# Design review: a nanobody against an archaeal uL30-like protein

The binder covers one face of a helix, the loop that follows it, and a neighboring patch of loop residues. This surface, a mix of hydrophobic and charged side chains, belongs to the large ribosomal subunit protein uL30-like ferredoxin-like fold domain-containing protein of Candidatus Pacearchaeota.

Target sequence: MIAVIRIKGQVKVRRDFEDTLNRLRLKKKYSCIVIENPKKEELGMIEKVRDFVAFGEIDSETYKKLIEARGKFSKSKTHFRLHPPRKGIESKKHFGVGKGVLGNNGKEINKLIMRML

Starting nanobody (VHH): QVQLVESGGGLVQAGDSLRLACAASGITDDLIYMGWFRQAPGKEREYIARIVMSTGTAYYADSVKGRYTISRDNAKNTAYLQMNSLKPEDTANYYCAAVFLRRGPGPDRPLVYWGQGTQVTVSS

Folding the sequences together gives this model.
Amino acid sequence: MIAVIRIKGQVKVRRDFEDTLNRLRLKKKYSCIVIENPKKEELGMIEKVRDFVAFGEIDSETYKKLIEARGKFSKSKTHFRLHPPRKGIESKKHFGVGKGVLGNNGKEINKLIMRML
Amino acid sequence: QVQLVESGGGLVQAGDSLRLACAASGITDDLIYMGWFRQAPGKEREYIARIVMSTGTAYYADSVKGRYTISRDNAKNTAYLQMNSLKPEDTANYYCAAVFLRRGPGPDRPLVYWGQGTQVTVSS
């Protein structure tokens, strides 16, 4: 089960990346999607936009807290609007570099999500 | 098989208070939160509030802060909407909704159910 969070905003994003982000339903900064059984096409889209998003394996406990804190009654029940992360991030750096979060965070995505509820 | 039944609607005078209840039955999944919406004639359905059943944490739409209070009884799988100082513009059909988390693996883990609505009419 994969969570994907848009970290970079819409300014100066190439059309092909923005199109892919829109297909993932990641139109706005700090939008989040959860994909329970990602298809190869979905994994390919995530990899294409890896420089614009933070992603990783979300666990059941974090997913329940995400639904509780940010859930809606709309049909788009796997899409969430998150708050900016507490204690900040470096939005231009990848995971593993200072406070960078871009790309694959693995299981650390759960900690990032909890900072953004 | 999940059913949401609203109650407590009716005709009241401006300035009165009214308490709506929504009871969930037929539960086979985890009930996570319940909420209230309303729809006045000729208007779109408006979100009011929701409550997390396990913690009692409440969330309100910006448009309705101050006069409405959502509460719950987790043991009865019931949410309540307390409406105070009612005005004629509060006249609407009030709908309950509930979100369940489907137990076990699979797509579409969150499930949403809606009640049939209860009419609230506020006369001057």

All structures and binding outcomes here are computed predictions, with no affinity measurements behind them. Residues are numbered sequentially along each chain, not by an antibody scheme.

At the start, target Phe73 sits among binder Tyr33, Phe37, Tyr47, Arg50, Ala97, Val99 and Trp114. Each mutant is compared with the parent sequence, meaning the best design up to that point.

## 1. Pro107 to Tyr

Binder Pro107, in CDR3, only grazes target Glu36. Changing it to Tyr is predicted to stabilize the complex, and the mutation is carried forward. The ring rests against target Met1 and Glu36. Binder Asp108 gains a hydrogen bond to target Ser60 and contact with Tyr63, while binder Arg109 loses its packing. The larger side chain probably reaches surface that proline leaves uncovered.

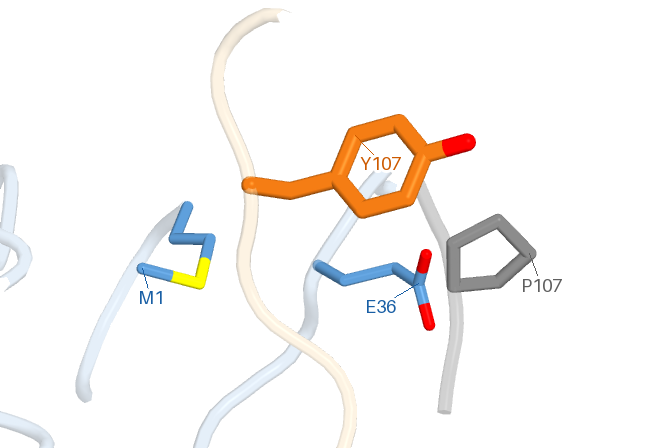
Pro107 to Tyr near target Met1 and Glu36, with the old binder laid onto the new pose, the old side chain gray, the new one orange and target residues blue. These views use one predicted model apiece and draw its polar contacts as dashes; a bond that most other predictions lack is treated as absent in the text.

## 2. Tyr33 to Leu and Val99 to Ile

In CDR1, Tyr33 touches target Ile67, Gly71 and Phe73 and hydrogen-bonds to the Lys72 backbone. In CDR3, Val99 touches target Phe73. The double mutation is computed to be favorable and joins the parent sequence.

Leu33 gives up the hydrogen bond but adds target Glu68, and Ile99 adds target Lys72. Binder Ile32 and Leu101 now reach target Ile67 and Tyr63, respectively, although binder Arg50 loses two hydrogen bonds. Closer hydrophobic packing may outweigh the lost bonds, but neither mutation can be credited alone.

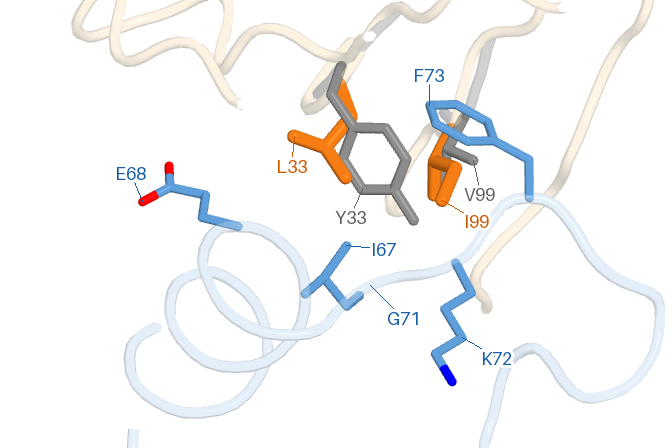
Tyr33 to Leu and Val99 to Ile, with target Ile67, Glu68, Gly71, Lys72 and Phe73.

## 3. Ile32 to Val

Ile32 of CDR1 lies against Lys64, Ile67 and Glu68 on the target helix. Valine is predicted to be tolerated, with no clear change, so the parent sequence stays. Val32 keeps target Ile67 and Glu68 but leaves Lys64, and binder Ile99 leaves target Lys72. A shorter branched hydrocarbon apparently supplies enough of the packing.

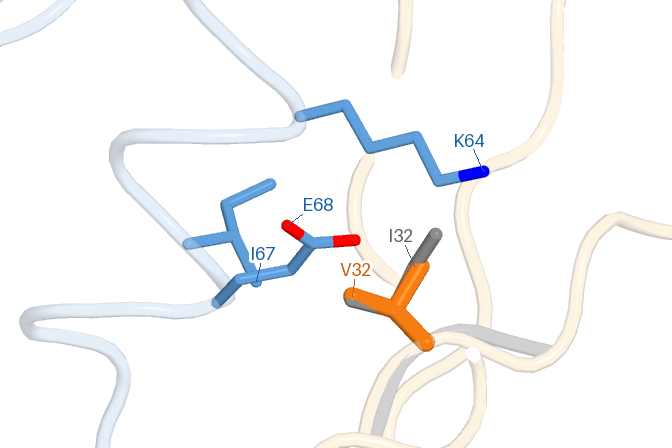
Ile32 to Val beside target Lys64, Ile67 and Glu68.

## 4. Ile32 to Glu and Leu33 to Phe

Together, these CDR1 neighbors cover target Lys64, Ile67, Glu68, Gly71 and Phe73. The pair of mutations is predicted to be severely damaging and is dropped. The mutant cannot be placed reliably on the target, so its contacts are unknown. A carboxylate near target Ile67 and Glu68 could be costly, as could a bulky ring next door, but their effects cannot be separated here.

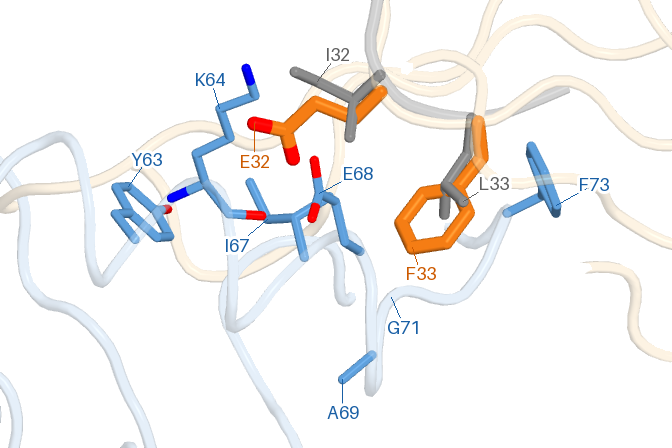
Ile32 to Glu and Leu33 to Phe, laid onto the earlier design's pose near target Lys64, Ile67, Glu68 and Phe73.

## 5. Pro110 to Asp

Pro110 in CDR3 contacts target Tyr63, Lys77 and Thr78. With aspartate, the modelled interaction gets much weaker, and the parent sequence is unchanged. Asp110 hydrogen-bonds to target Tyr63 but loses proline's packing, and binder Leu101, Tyr107 and Val112 also shed contacts. A negative charge near target Glu36 may unsettle the loop.

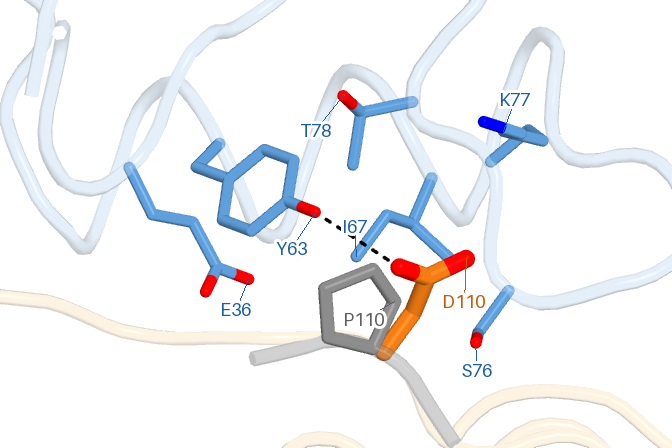
Pro110 to Asp among target Glu36, Tyr63, Lys77 and Thr78.

## 6. Ile32 to Thr

This mutation puts a hydroxyl where binder Ile32 meets target Lys64, Ile67 and Glu68. The result is a large predicted loss, so isoleucine stays. Thr32 holds only target Glu68, the binder shifts, and its Leu33, Ile99 and Leu101 lose contacts. Since threonine is about the size of the tolerated valine, polarity is the likely problem.

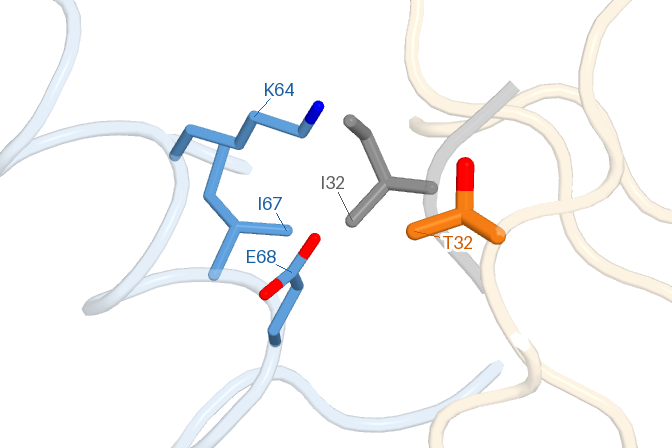
Ile32 to Thr, with target Lys64, Ile67 and Glu68.

## 7. Leu101 to Gly

Leu101 of CDR3 spans target Tyr63, Lys64 and Ile67. Removing its side chain is predicted to destabilize the complex greatly, and the mutant is set aside. Gly101 makes no lasting contact, and binder Leu33, Tyr107 and Asp108 each lose some packing. Glycine probably uncovers a hydrophobic patch on the helix while making CDR3 more flexible.

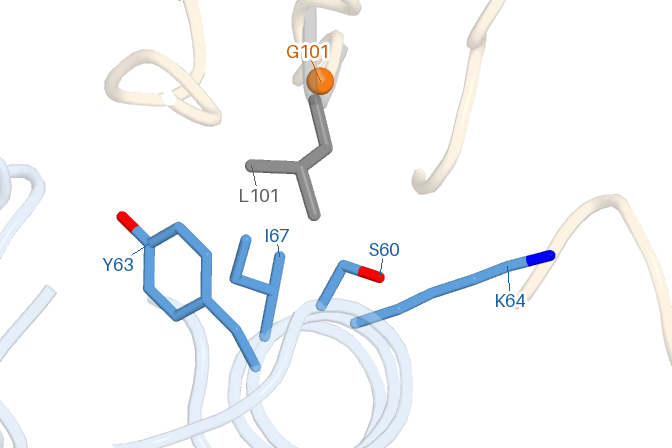
Leu101 to Gly opposite target Ser60, Tyr63, Lys64 and Ile67.

## 8. Leu33 to Phe

Binder Leu33, which touches target Ile67, Glu68, Gly71 and Phe73, now changes on its own. Phenylalanine is computed to be unfavorable and is not kept. The ring trades target Glu68 for Lys72, binder Arg50 loses its hydrogen bond to the target Ala69 backbone, and binder Ile99 and Val112 lose contacts. A rigid aromatic group seems to fit less well than leucine. The loss is smaller than in mutant 4, suggesting that Glu32 adds harm there.

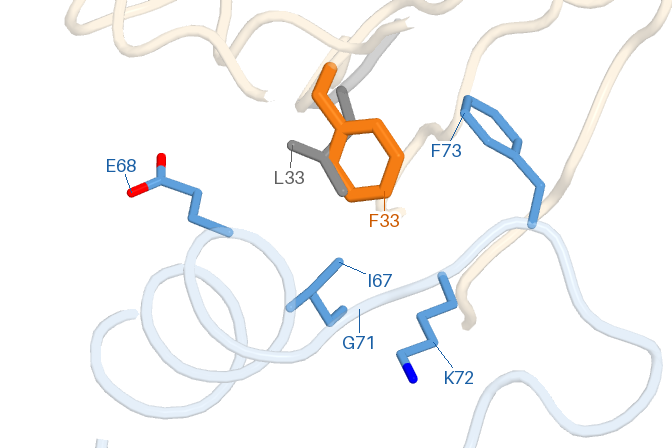
Leu33 to Phe, with target Ile67, Glu68, Gly71, Lys72 and Phe73.

## 9. Val52 to Tyr

Val52 in CDR2 leans on target Glu68. Tyrosine brings a large predicted loss, leaving valine in place. Tyr52 keeps that contact and adds packing and a backbone hydrogen bond at target Gly71, while binder Asp30 forms a salt bridge with target Lys64. However, binder Leu33 comes away from target Ile67, Glu68 and Gly71, and binder Arg50 nears the similarly charged target Lys72. The big ring appears to win its contacts by displacing more valuable ones.

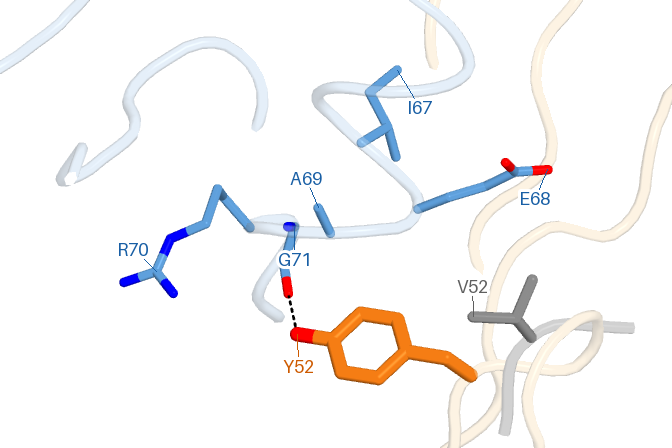
Val52 to Tyr alongside target Ile67 through Gly71.

## 10. Leu111 to Pro

Leu111 in CDR3 makes only glancing contact with target Lys77. Proline is predicted to be highly damaging and is discarded. Its own contact is just as faint, but binder Ile99, Leu101 and Tyr107 lose target Lys72, Ile67 and Met1, respectively. Proline restricts the backbone and lacks an amide hydrogen, so it may distort the loop that presents those residues.

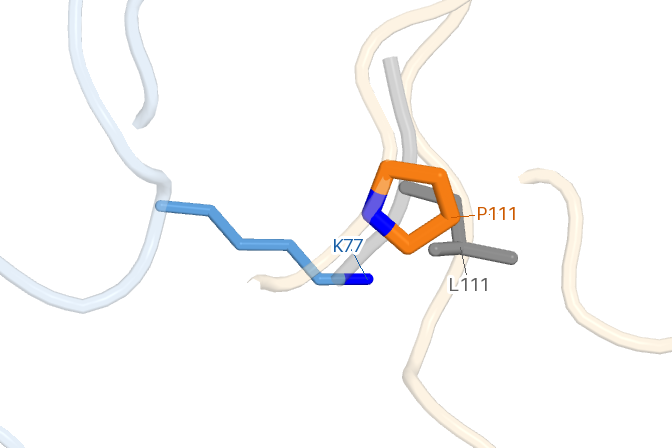
Leu111 to Pro near target Lys77.

## 11. Leu101 to Thr

Threonine replaces the binder leucine that lies across target Tyr63, Lys64 and Ile67. The modelled interaction gets weaker, and leucine is retained. Thr101 merely brushes target Ile67. Binder Pro110 picks up that residue, but binder Ile99 and Asp108 lose contacts. Taken with the glycine mutant, this suggests that the position needs hydrophobic reach.

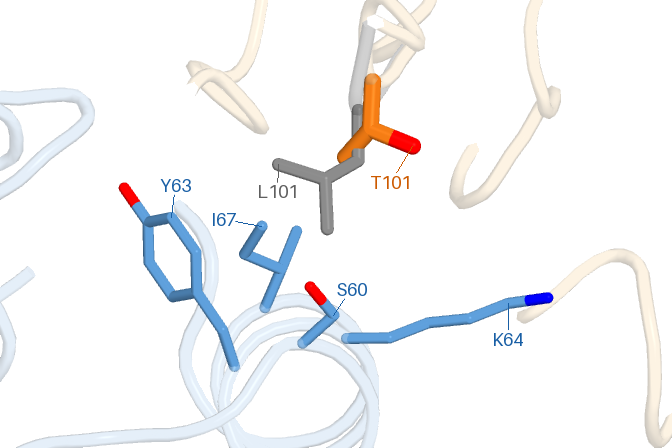
Leu101 to Thr, with target Ser60, Tyr63, Lys64 and Ile67.

## 12. Pro110 to Ala

Alanine replaces the CDR3 proline that rests on target Tyr63, Lys77 and Thr78. This is predicted to be advantageous, and the mutant becomes the parent sequence. Ala110 stays against target Lys77 and makes backbone hydrogen bonds with Glu36 and Lys77. Binder Ile99 takes over target Ile67 from binder Leu101, and binder Tyr107 leaves target Met1. Removing the ring probably frees the backbone to bond, without the charge that aspartate brings.

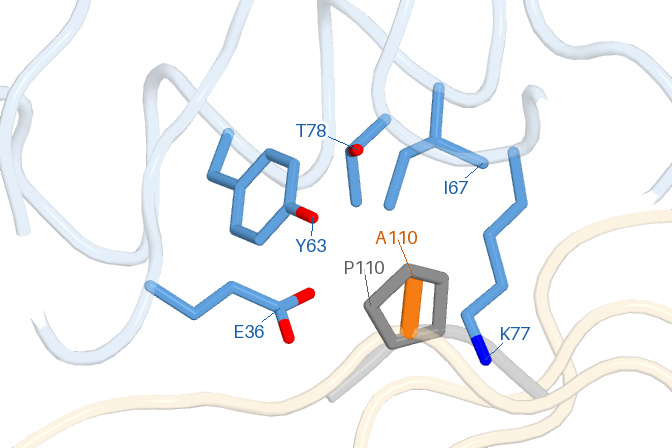
Pro110 to Ala among target Glu36, Tyr63, Ile67, Lys77 and Thr78.

## 13. Ile32 to Val, with Ala110 present

In the updated parent sequence, binder Ile32 still meets target Lys64, Ile67 and Glu68. Valine is again computed to be neutral and is not adopted. This time it keeps all of those partners, though binder Arg109 leaves target Glu36. Nonpolar character seems to matter more here than exact length.

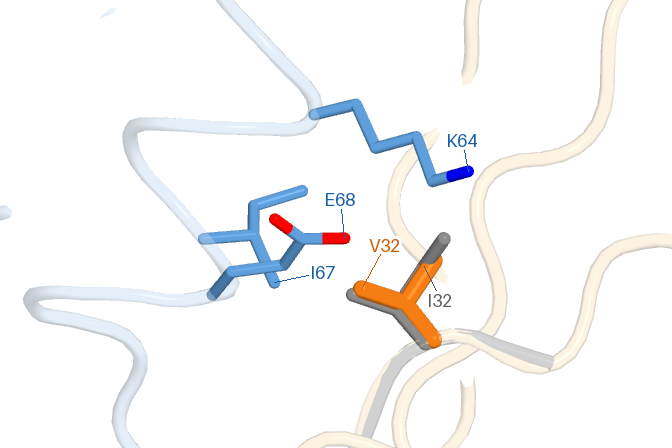
Ile32 to Val facing target Lys64, Ile67 and Glu68.

## 14. Gly35 to Phe

Gly35, at the end of CDR1, scarcely reaches target Phe73. Phenylalanine is predicted to destabilize the complex severely, so glycine remains. The new ring contacts target Lys72 and Phe73, but binder Leu33 and Arg50 lose that phenylalanine, and binder Ile99 loses target Ile67. Glycine likely leaves the space that the target's ring needs.

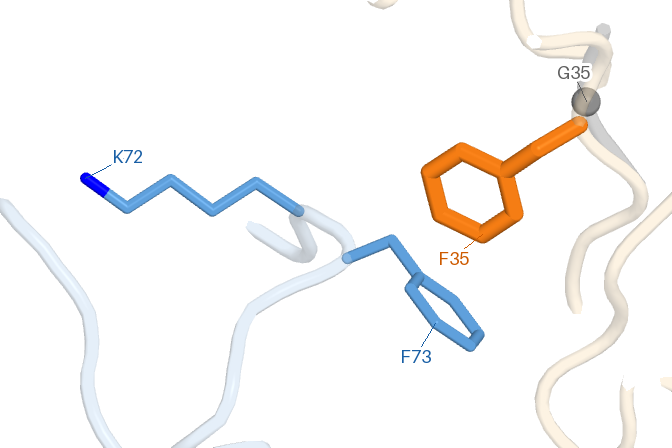
Gly35 to Phe next to target Lys72 and Phe73.

## 15. Arg103 to Lys

Arg103 in CDR3 sits near another positive charge, target Lys64. With lysine, the modelled interaction is about as strong as before, and the parent sequence stands. Lys103 has no persistent target contact. The proximity of the two charges may cost little, although this swap does not test a neutral or acidic residue.

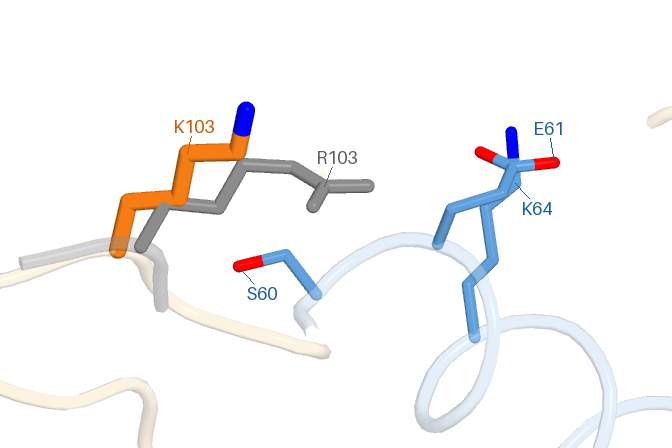
Arg103 to Lys, with target Ser60, Glu61 and Lys64.

## What this target wants from a binder

The best design is mutant 12, which carries Tyr33 to Leu, Val99 to Ile, Pro107 to Tyr and Pro110 to Ala. It has a confidently modelled interface and a large predicted gain over the start.

Final sequence: QVQLVESGGGLVQAGDSLRLACAASGITDDLILMGWFRQAPGKEREYIARIVMSTGTAYYADSVKGRYTISRDNAKNTAYLQMNSLKPEDTANYYCAAIFLRRGPGYDRALVYWGQGTQVTVSS

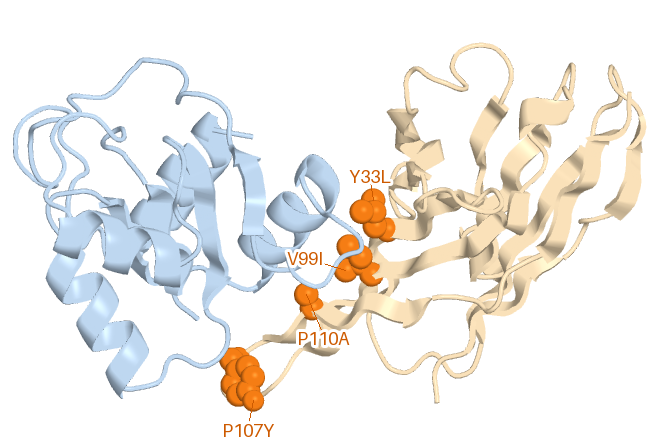
The whole final complex, with the target pale blue, the binder pale orange and side chains that differ from the start as orange spheres.

The predictions favor a roomy, largely hydrophobic pocket for target Phe73, lined by binder Leu33, Phe37, Arg50, Ala97, Ile99, Val112 and Trp114 and apparently kept open by Gly35. Against the target helix, they favor aliphatic binder residues: Ile or Val at 32, Leu at 101 and a compact Val at 52. Near target Glu36 and Lys77, they favor Tyr at binder position 107 and a small, uncharged Ala at 110 with its backbone available for hydrogen bonds.

They argue against polar residues at binder position 32, short ones at 101, aromatic bulk at 33, 35 or 52, aspartate at 110 and proline at 111. In these models, an added hydrogen bond does not make up for disrupted packing around it.